# Shaping a minibinder against acetolactate synthase

A lone tryptophan sits in a helix near the end of this target chain, an acetolactate synthase sequence from Opitutaceae that may represent a single domain. The site around it includes a second helix, a strand and nearby loops.

Target sequence: MAPALEPSHGHAAKAVLELRVRNHPGTMSHITGLFARRAFNLEAIACAPVGDGATSAMLLLVANEPRLEQVVRQLERLYDVLSVRPRSDLTPEFFTRWIHDGGER

Starting minibinder, 93 residues: GASLAALNFDYVIWVPAKKAAKDPDIKEVAKLKSGKKLSKKQKKKIVKAAVKIIKEAFPSIDEKKLKKFLKRLAKRKRFMLEQFNGGWLIAAQ

Predicted complex (target, then binder):
Amino acid sequence: MAPALEPSHGHAAKAVLELRVRNHPGTMSHITGLFARRAFNLEAIACAPVGDGATSAMLLLVANEPRLEQVVRQLERLYDVLSVRPRSDLTPEFFTRWIHDGGER
Amino acid sequence: GASLAALNFDYVIWVPAKKAAKDPDIKEVAKLKSGKKLSKKQKKKIVKAAVKIIKEAFPSIDEKKLKKFLKRLAKRKRFMLEQFNGGWLIAAQ
């Protein structure tokens, strides 16, 4: 059983969530509000349009803590969130490359 | 105009950037209103501020590539920097 805190994961202290979202006016507020209401550290957002722009790809850099699975399920219930994929294969360094590329991945 | 947090936008970067919240140059730039046409000089100031903000969150980011990306965002119809939910929103439409 993994500890609730993973202090030996200096680079793994953060997790990347990959979302697909509807590009609506309230989407950003609903997502950030969810993290704020739970006092869950949200470290960065990057968002770019996909296809015709009705949806967007969004990356969230978040604290890697035991409540993460619960937060993922709660994100999935938001109307404007179409999917949530935790990306354990990605590091914060991928987030910077994604920003450079304008979210085309 | 309404805040970009309330509008559809194509590109968003949000980071907390606590030191940037205290920087008077960034505070001055954040007073530039969304929905108004920005001058080239104002856009350059926003790009400069956004680089500082994003580099605080990602110290290892390639500053030249970041500037190039932000300058491309600055050419879009709407481009702004706004303090939002305890952090900084850089957005383009």

All structures and binding effects described here were predicted by computer, and none was measured at the bench. Each candidate carried two swaps in the binder and was compared with the template, the best design up to that point. Because swaps came in pairs, their individual effects could only be inferred.

## Candidate 1

With valine in place of Ala5 and leucine in place of Lys65, computed binding fell sharply. Position 5, in the binder's first helix, only grazed the target near Ser29 before and after. Leucine, in the fifth helix, lay against the target's His100 just as lysine had. The contacts did not explain the loss.

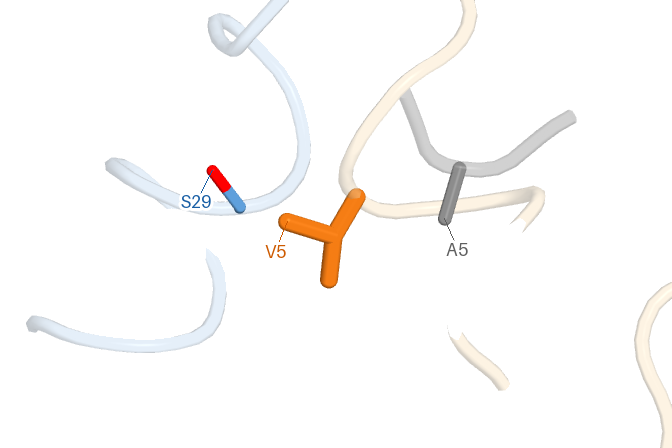
Valine in place of Ala5 near the target's Ser29, with the old side chain gray, the new one orange and target residues blue. Throughout, dashed lines are the polar contacts of just the one model drawn; the text counts only contacts that most of the models share.

## Candidate 2

Methionine in place of Ala6 and arginine in place of Phe9 ranked far worse. The loop residue Phe9 had rested on the target's Met28, whereas arginine only brushed the target's Asn23. The new helical methionine scarcely reached Met28, so a nonpolar contact was probably lost without adequate replacement.

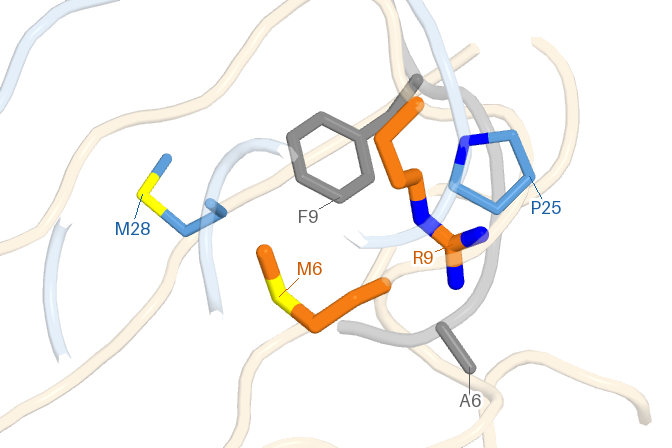
Arginine in place of Phe9 and methionine in place of Ala6, with the target's Pro25 and Met28.

## Candidate 3

Glutamate in place of Tyr11, with lysine in place of Ser34, sent computed binding far down. No reliable binding arrangement emerged. Tyr11, on the binder's first strand, had covered the target's Ala48 and Pro49, nonpolar partners ill suited to a charged group. It seemed the likelier cause, since the loop residue Ser34 had no consistent target contact.

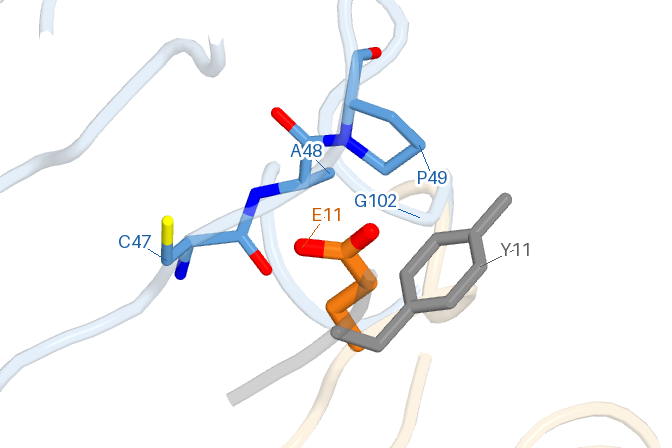
Glutamate in place of Tyr11, laid onto the earlier pose beside the target's Cys47, Ala48, Pro49 and Gly102.

## Candidate 4

The design with tryptophan in place of Phe9 and valine in place of Trp14 ranked much worse. Position 9 exchanged its contact with the target's Met28 for a faint one with Pro49. On the first strand, valine kept Trp14's backbone hydrogen bond and packing with the target's Ile45, but no longer reached Leu42 or Ala44. Either loss could have mattered.

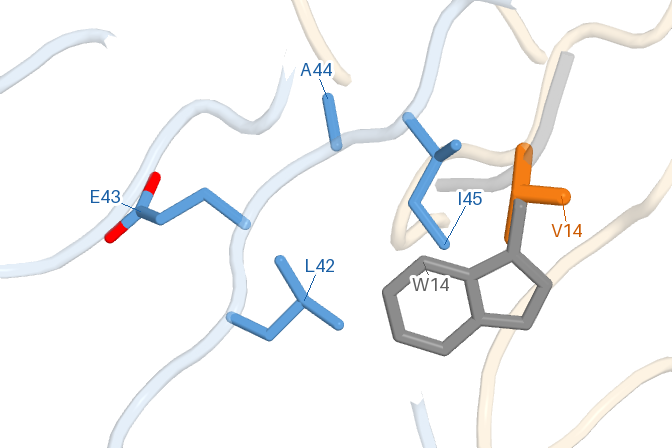
Valine in place of Trp14, with the target's Leu42, Glu43, Ala44 and Ile45.

## Candidate 5

Tryptophan in place of Asn8 and arginine in place of Pro16 ranked better. In the loop before the binder's first strand, Asn8 had hydrogen-bonded to the target's Asn23 backbone and touched His24 and Pro25. Tryptophan gave up that bond but spread across the target's Asn23, His24, Thr27, Cys47 and Ser56.

In the loop after the strand, Pro16 had leaned on the target's Glu43, while arginine hydrogen-bonded to the Leu42 backbone. The broad ring, the new bond or both may have helped. This design became the template.

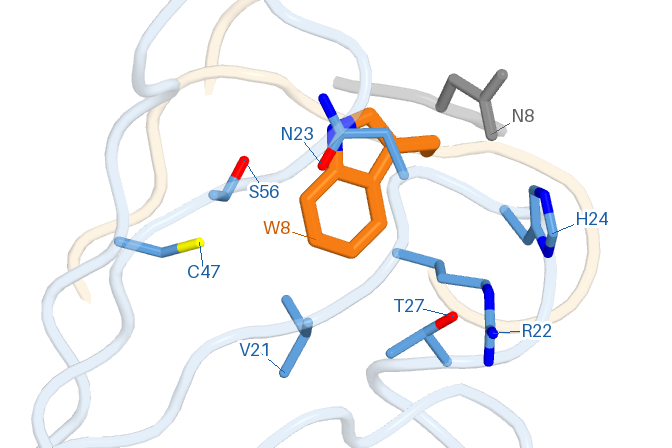
Tryptophan in place of Asn8, among the target's Val21, Arg22, Asn23, His24, Thr27, Cys47 and Ser56.

## Candidate 6

Computed binding went down with tyrosine in place of Ala5 and phenylalanine in place of Leu66. Tyrosine lost alanine's faint contacts. In the fifth helix, phenylalanine pressed against the target's Ile99 and His100, where leucine had only skimmed Ile99. The binder shifted, bringing its Tyr11 to the target's Ile99 and Gly102 but taking its Trp8 off His24, Thr27 and Cys47. Gains on one side apparently cost more on the other.

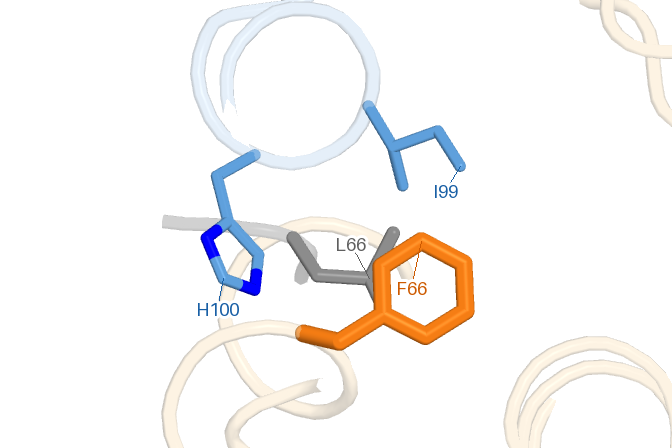
Phenylalanine in place of Leu66, beside the target's Ile99 and His100.

## Candidate 7

Valine in place of Trp14, now paired with arginine in place of Asn85, ranked far worse. Valine again held only the target's Ile45, giving up Leu42, Glu43 and Ala44, although the binder's Arg16 picked up Glu43. Loop position 85 moved from grazing the target's Thr32 to grazing Ala36. The repeated loss with valine suggested that position 14 benefits from a broad side chain.

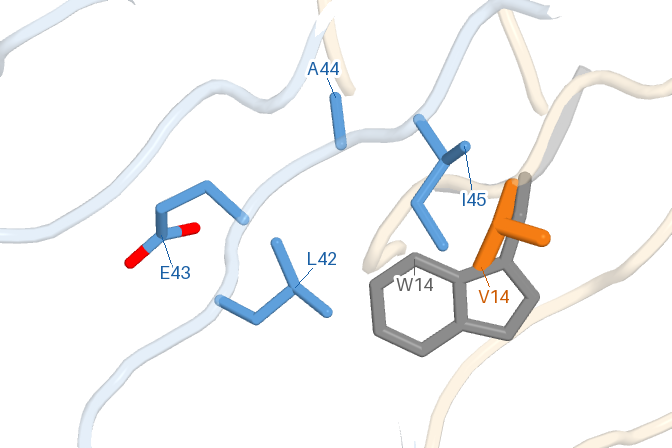
Valine in place of Trp14, facing the target's Leu42, Glu43, Ala44 and Ile45.

## Candidate 8

With glutamate in place of Asp10 and alanine in place of Lys65, the design ranked worse. Strand position 10 still met the target's Pro49, and position 65 still met His100, leaving no clear explanation in the contacts.

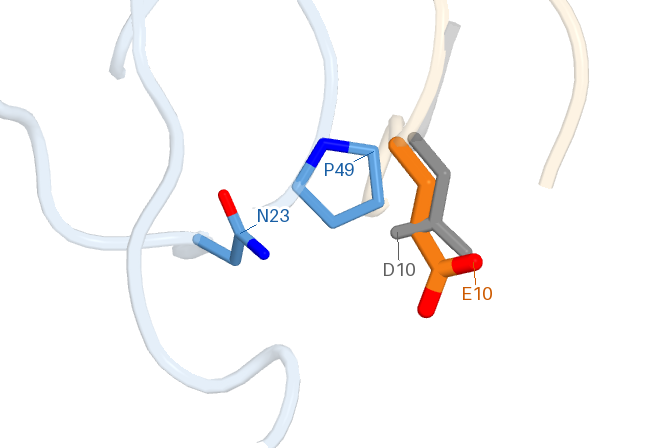
Glutamate in place of Asp10, with the target's Asn23 and Pro49.

## Candidate 9

Valine in place of Ala5 and phenylalanine in place of Trp8 lowered computed binding steeply. Neither new residue kept a consistent target contact. The binder moved, and despite gains at the target's Gly102 and Glu43, its Asp10 and Tyr11 left Pro49 and its Ile61 left Ile99. The smaller ring may have been unable to span tryptophan's patch, though Val5 had also appeared in an earlier large drop.

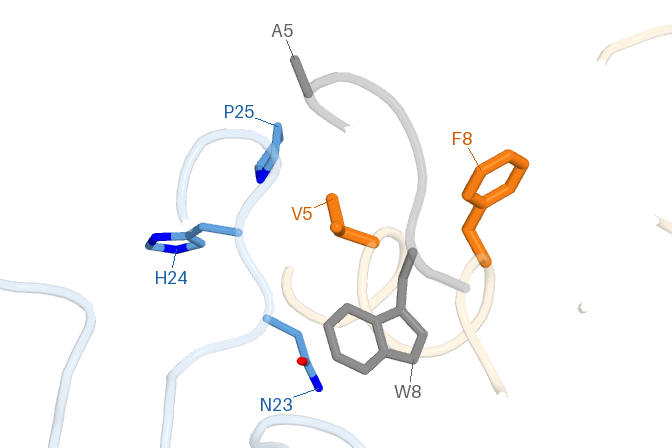
Phenylalanine in place of Trp8 and valine in place of Ala5 near the target's Asn23, His24 and Pro25, with the old binder laid onto the new pose.

## Candidate 10

Glutamine in place of Ile13 and methionine in place of Phe58 ranked much worse, and the binder's placement became uncertain. From the first strand, Ile13 had met the target's Trp98 and Ile99. From a loop, Phe58 had bridged the target's Ala44, Phe95 and Thr96. A polar amide and a flexible chain plausibly fitted this largely nonpolar surface less well.

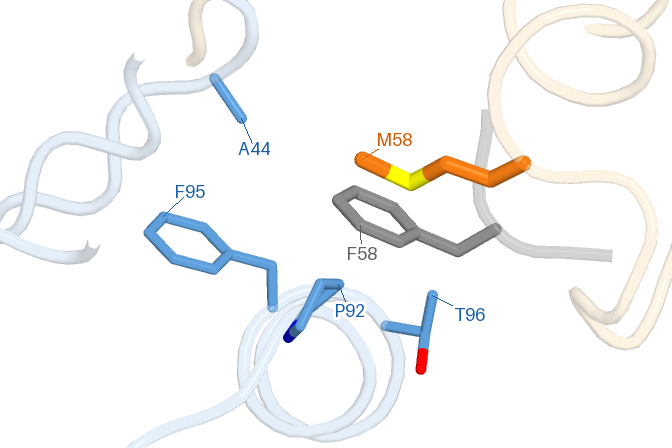
Methionine in place of Phe58, with the target's Ala44, Pro92, Phe95 and Thr96.

## Candidate 11

Phenylalanine in place of Leu4 and histidine in place of Tyr11 brought computed binding down. Helical position 4 stayed on the target's Met28, and histidine kept tyrosine's partners, Ala48 and Pro49. The binder's Phe58 replaced its Phe69 against the target's Ile99. Histidine's smaller, more polar ring may have made poorer cover, but the contacts were inconclusive.

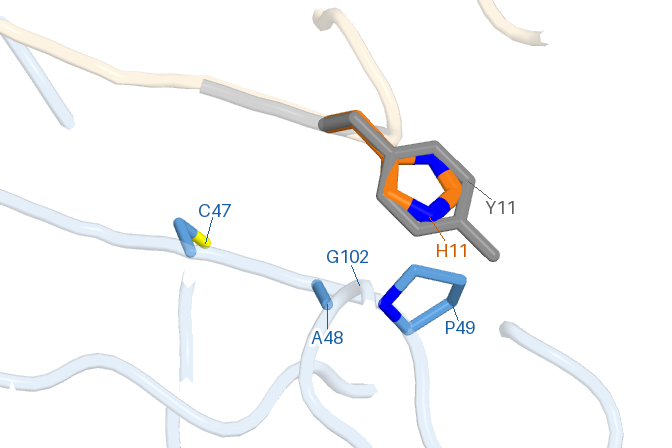
Histidine in place of Tyr11, beside the target's Cys47, Ala48, Pro49 and Gly102.

## Candidate 12

Pairing alanine in place of Val12 with leucine in place of Asn85 ranked far worse. The complex could not be modelled with confidence. Val12 had touched the target's Met28 and formed a backbone hydrogen bond with Cys47, whereas Asn85 had only grazed Thr32. Alanine has less bulk and favors strands less than valine, which may have loosened the pairing.

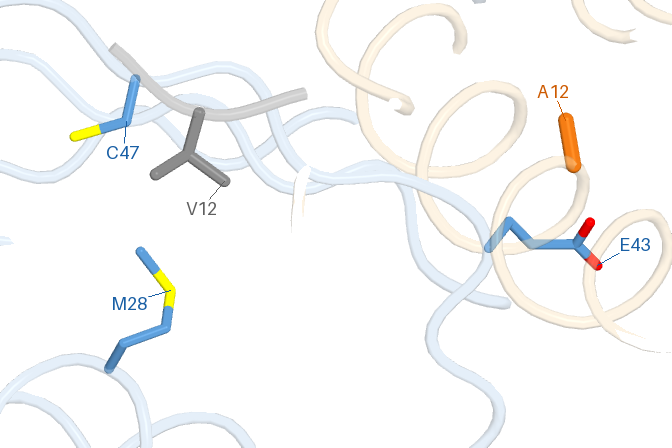
Alanine in place of Val12, laid onto the earlier pose with the target's Met28, Glu43 and Cys47.

## Candidate 13

Computed binding went up with aspartate in place of Leu7 and histidine in place of Asn85. Loop position 7 remained peripheral, brushing the target's Gly26 as well as Pro25. Histidine settled against the target's Thr32, which asparagine had scarcely reached. Its polar ring may suit threonine's mixed surface, though removing a little-used leucine could also have helped. This design became the template.

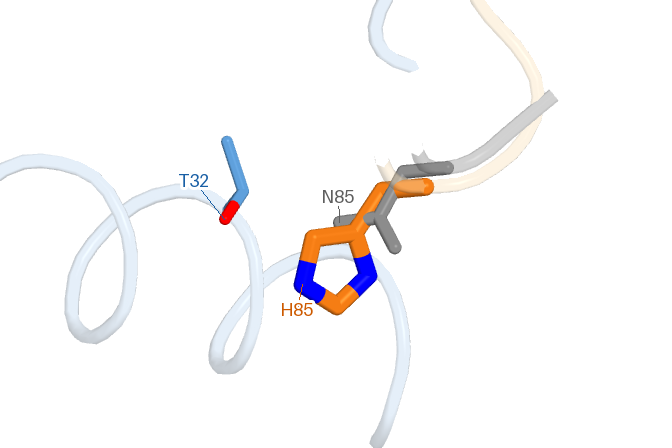
Histidine in place of Asn85, beside the target's Thr32.

## Candidate 14

Serine in place of Ile13 and phenylalanine in place of Leu66 ranked much worse. Serine lost the target's Trp98 and only skimmed Ile45, Ala46 and Ile99, probably leaving nonpolar space unfilled. Phenylalanine again met the target's Ile99 and His100. The binder's Tyr11 traded the target's Ala48 for Ile99, while its Trp8 left His24 and its Asp10 left Pro49.

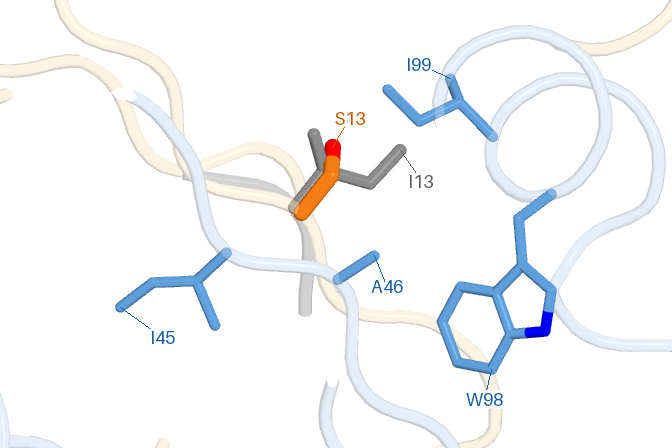
Serine in place of Ile13, with the target's Ile45, Ala46, Trp98 and Ile99.

## Candidate 15

With valine in place of Ile13 and serine in place of Phe69, computed binding declined. Valine kept the target's Trp98 and Ile99. Phe69, in the fifth helix, had covered both of those and Gly102, but serine instead touched His100 and hydrogen-bonded to its backbone. The binder's Tyr11 gained Trp98 and Ile99, while contacts with the target's His24, Ala48 and Pro49 were lost. New hydrogen bonds apparently did not repay the lost packing.

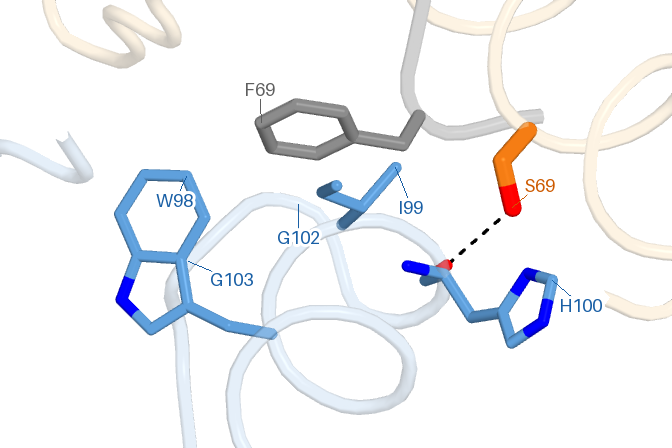
Serine in place of Phe69, with the target's Trp98, Ile99, His100, Gly102 and Gly103.

## Candidate 16

Tyrosine in place of Leu66 and leucine in place of Phe84 ranked far worse. Tyrosine met the target's Ile99 more fully, and leucine, on the second strand, kept Thr32 and added Met28. Despite further gains elsewhere, the binder's Asp10 and Tyr11 left the target's Pro49, and Tyr11 also left Ala48. A bulky ring at position 66 may again have disturbed the fit.

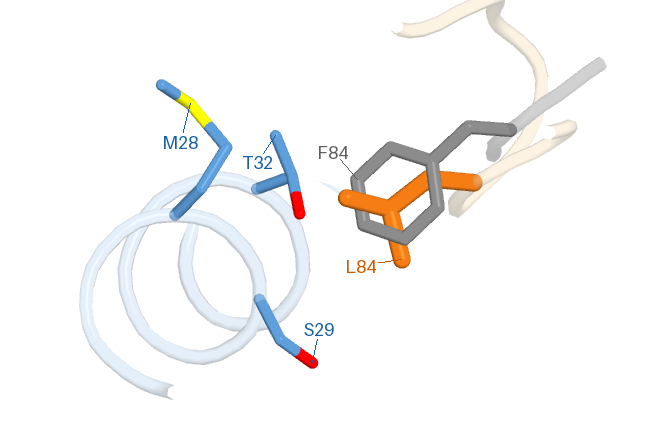
Leucine in place of Phe84, with the target's Met28, Ser29 and Thr32.

## What this target wants from a binder

Candidate 13 was the best overall, carrying Asp7, Trp8, Arg16 and His85. It ranked far better than the start, with a confidently predicted interface.

Final sequence: GASLAADWFDYVIWVRAKKAAKDPDIKEVAKLKSGKKLSKKQKKKIVKAAVKIIKEAFPSIDEKKLKKFLKRLAKRKRFMLEQFHGGWLIAAQ

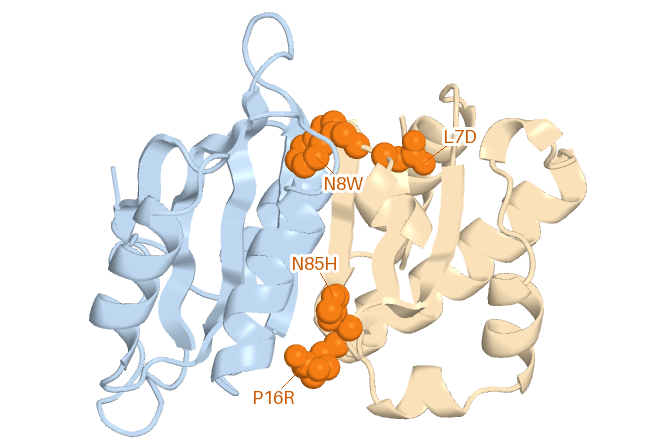
The final complex, with the target pale blue, the binder pale orange and side chains that differ from the start as orange spheres.

The predictions favor a binder strand paired with the target's strand, through backbone hydrogen bonds from Val12 to Cys47 and from Trp14 to Ile45. Along it, they favor tyrosine at 11 over the target's Ala48 and Pro49, branched nonpolar residues at 12 and 13 against Met28 and Trp98 respectively, and a broad ring at 14. At its ends, the preferred design placed Trp8 against the target's His24, Thr27 and Cys47, and Arg16 within hydrogen-bonding reach of the Leu42 backbone.

Around this core, the predictions favor keeping the binder's Phe58 and Phe69 on the target's Phe95-to-Ile99 surface, Lys65 by His100, and Phe84 and His85 on Thr32. With the caution that no swap was tested alone, they argue against charge at 11, polar residues at 13, smaller side chains at 8, 12 and 14, and aromatic rings at 66. Added contacts near the target's Ile99 repeatedly came with lower computed binding when those at His24 or Pro49 slipped away.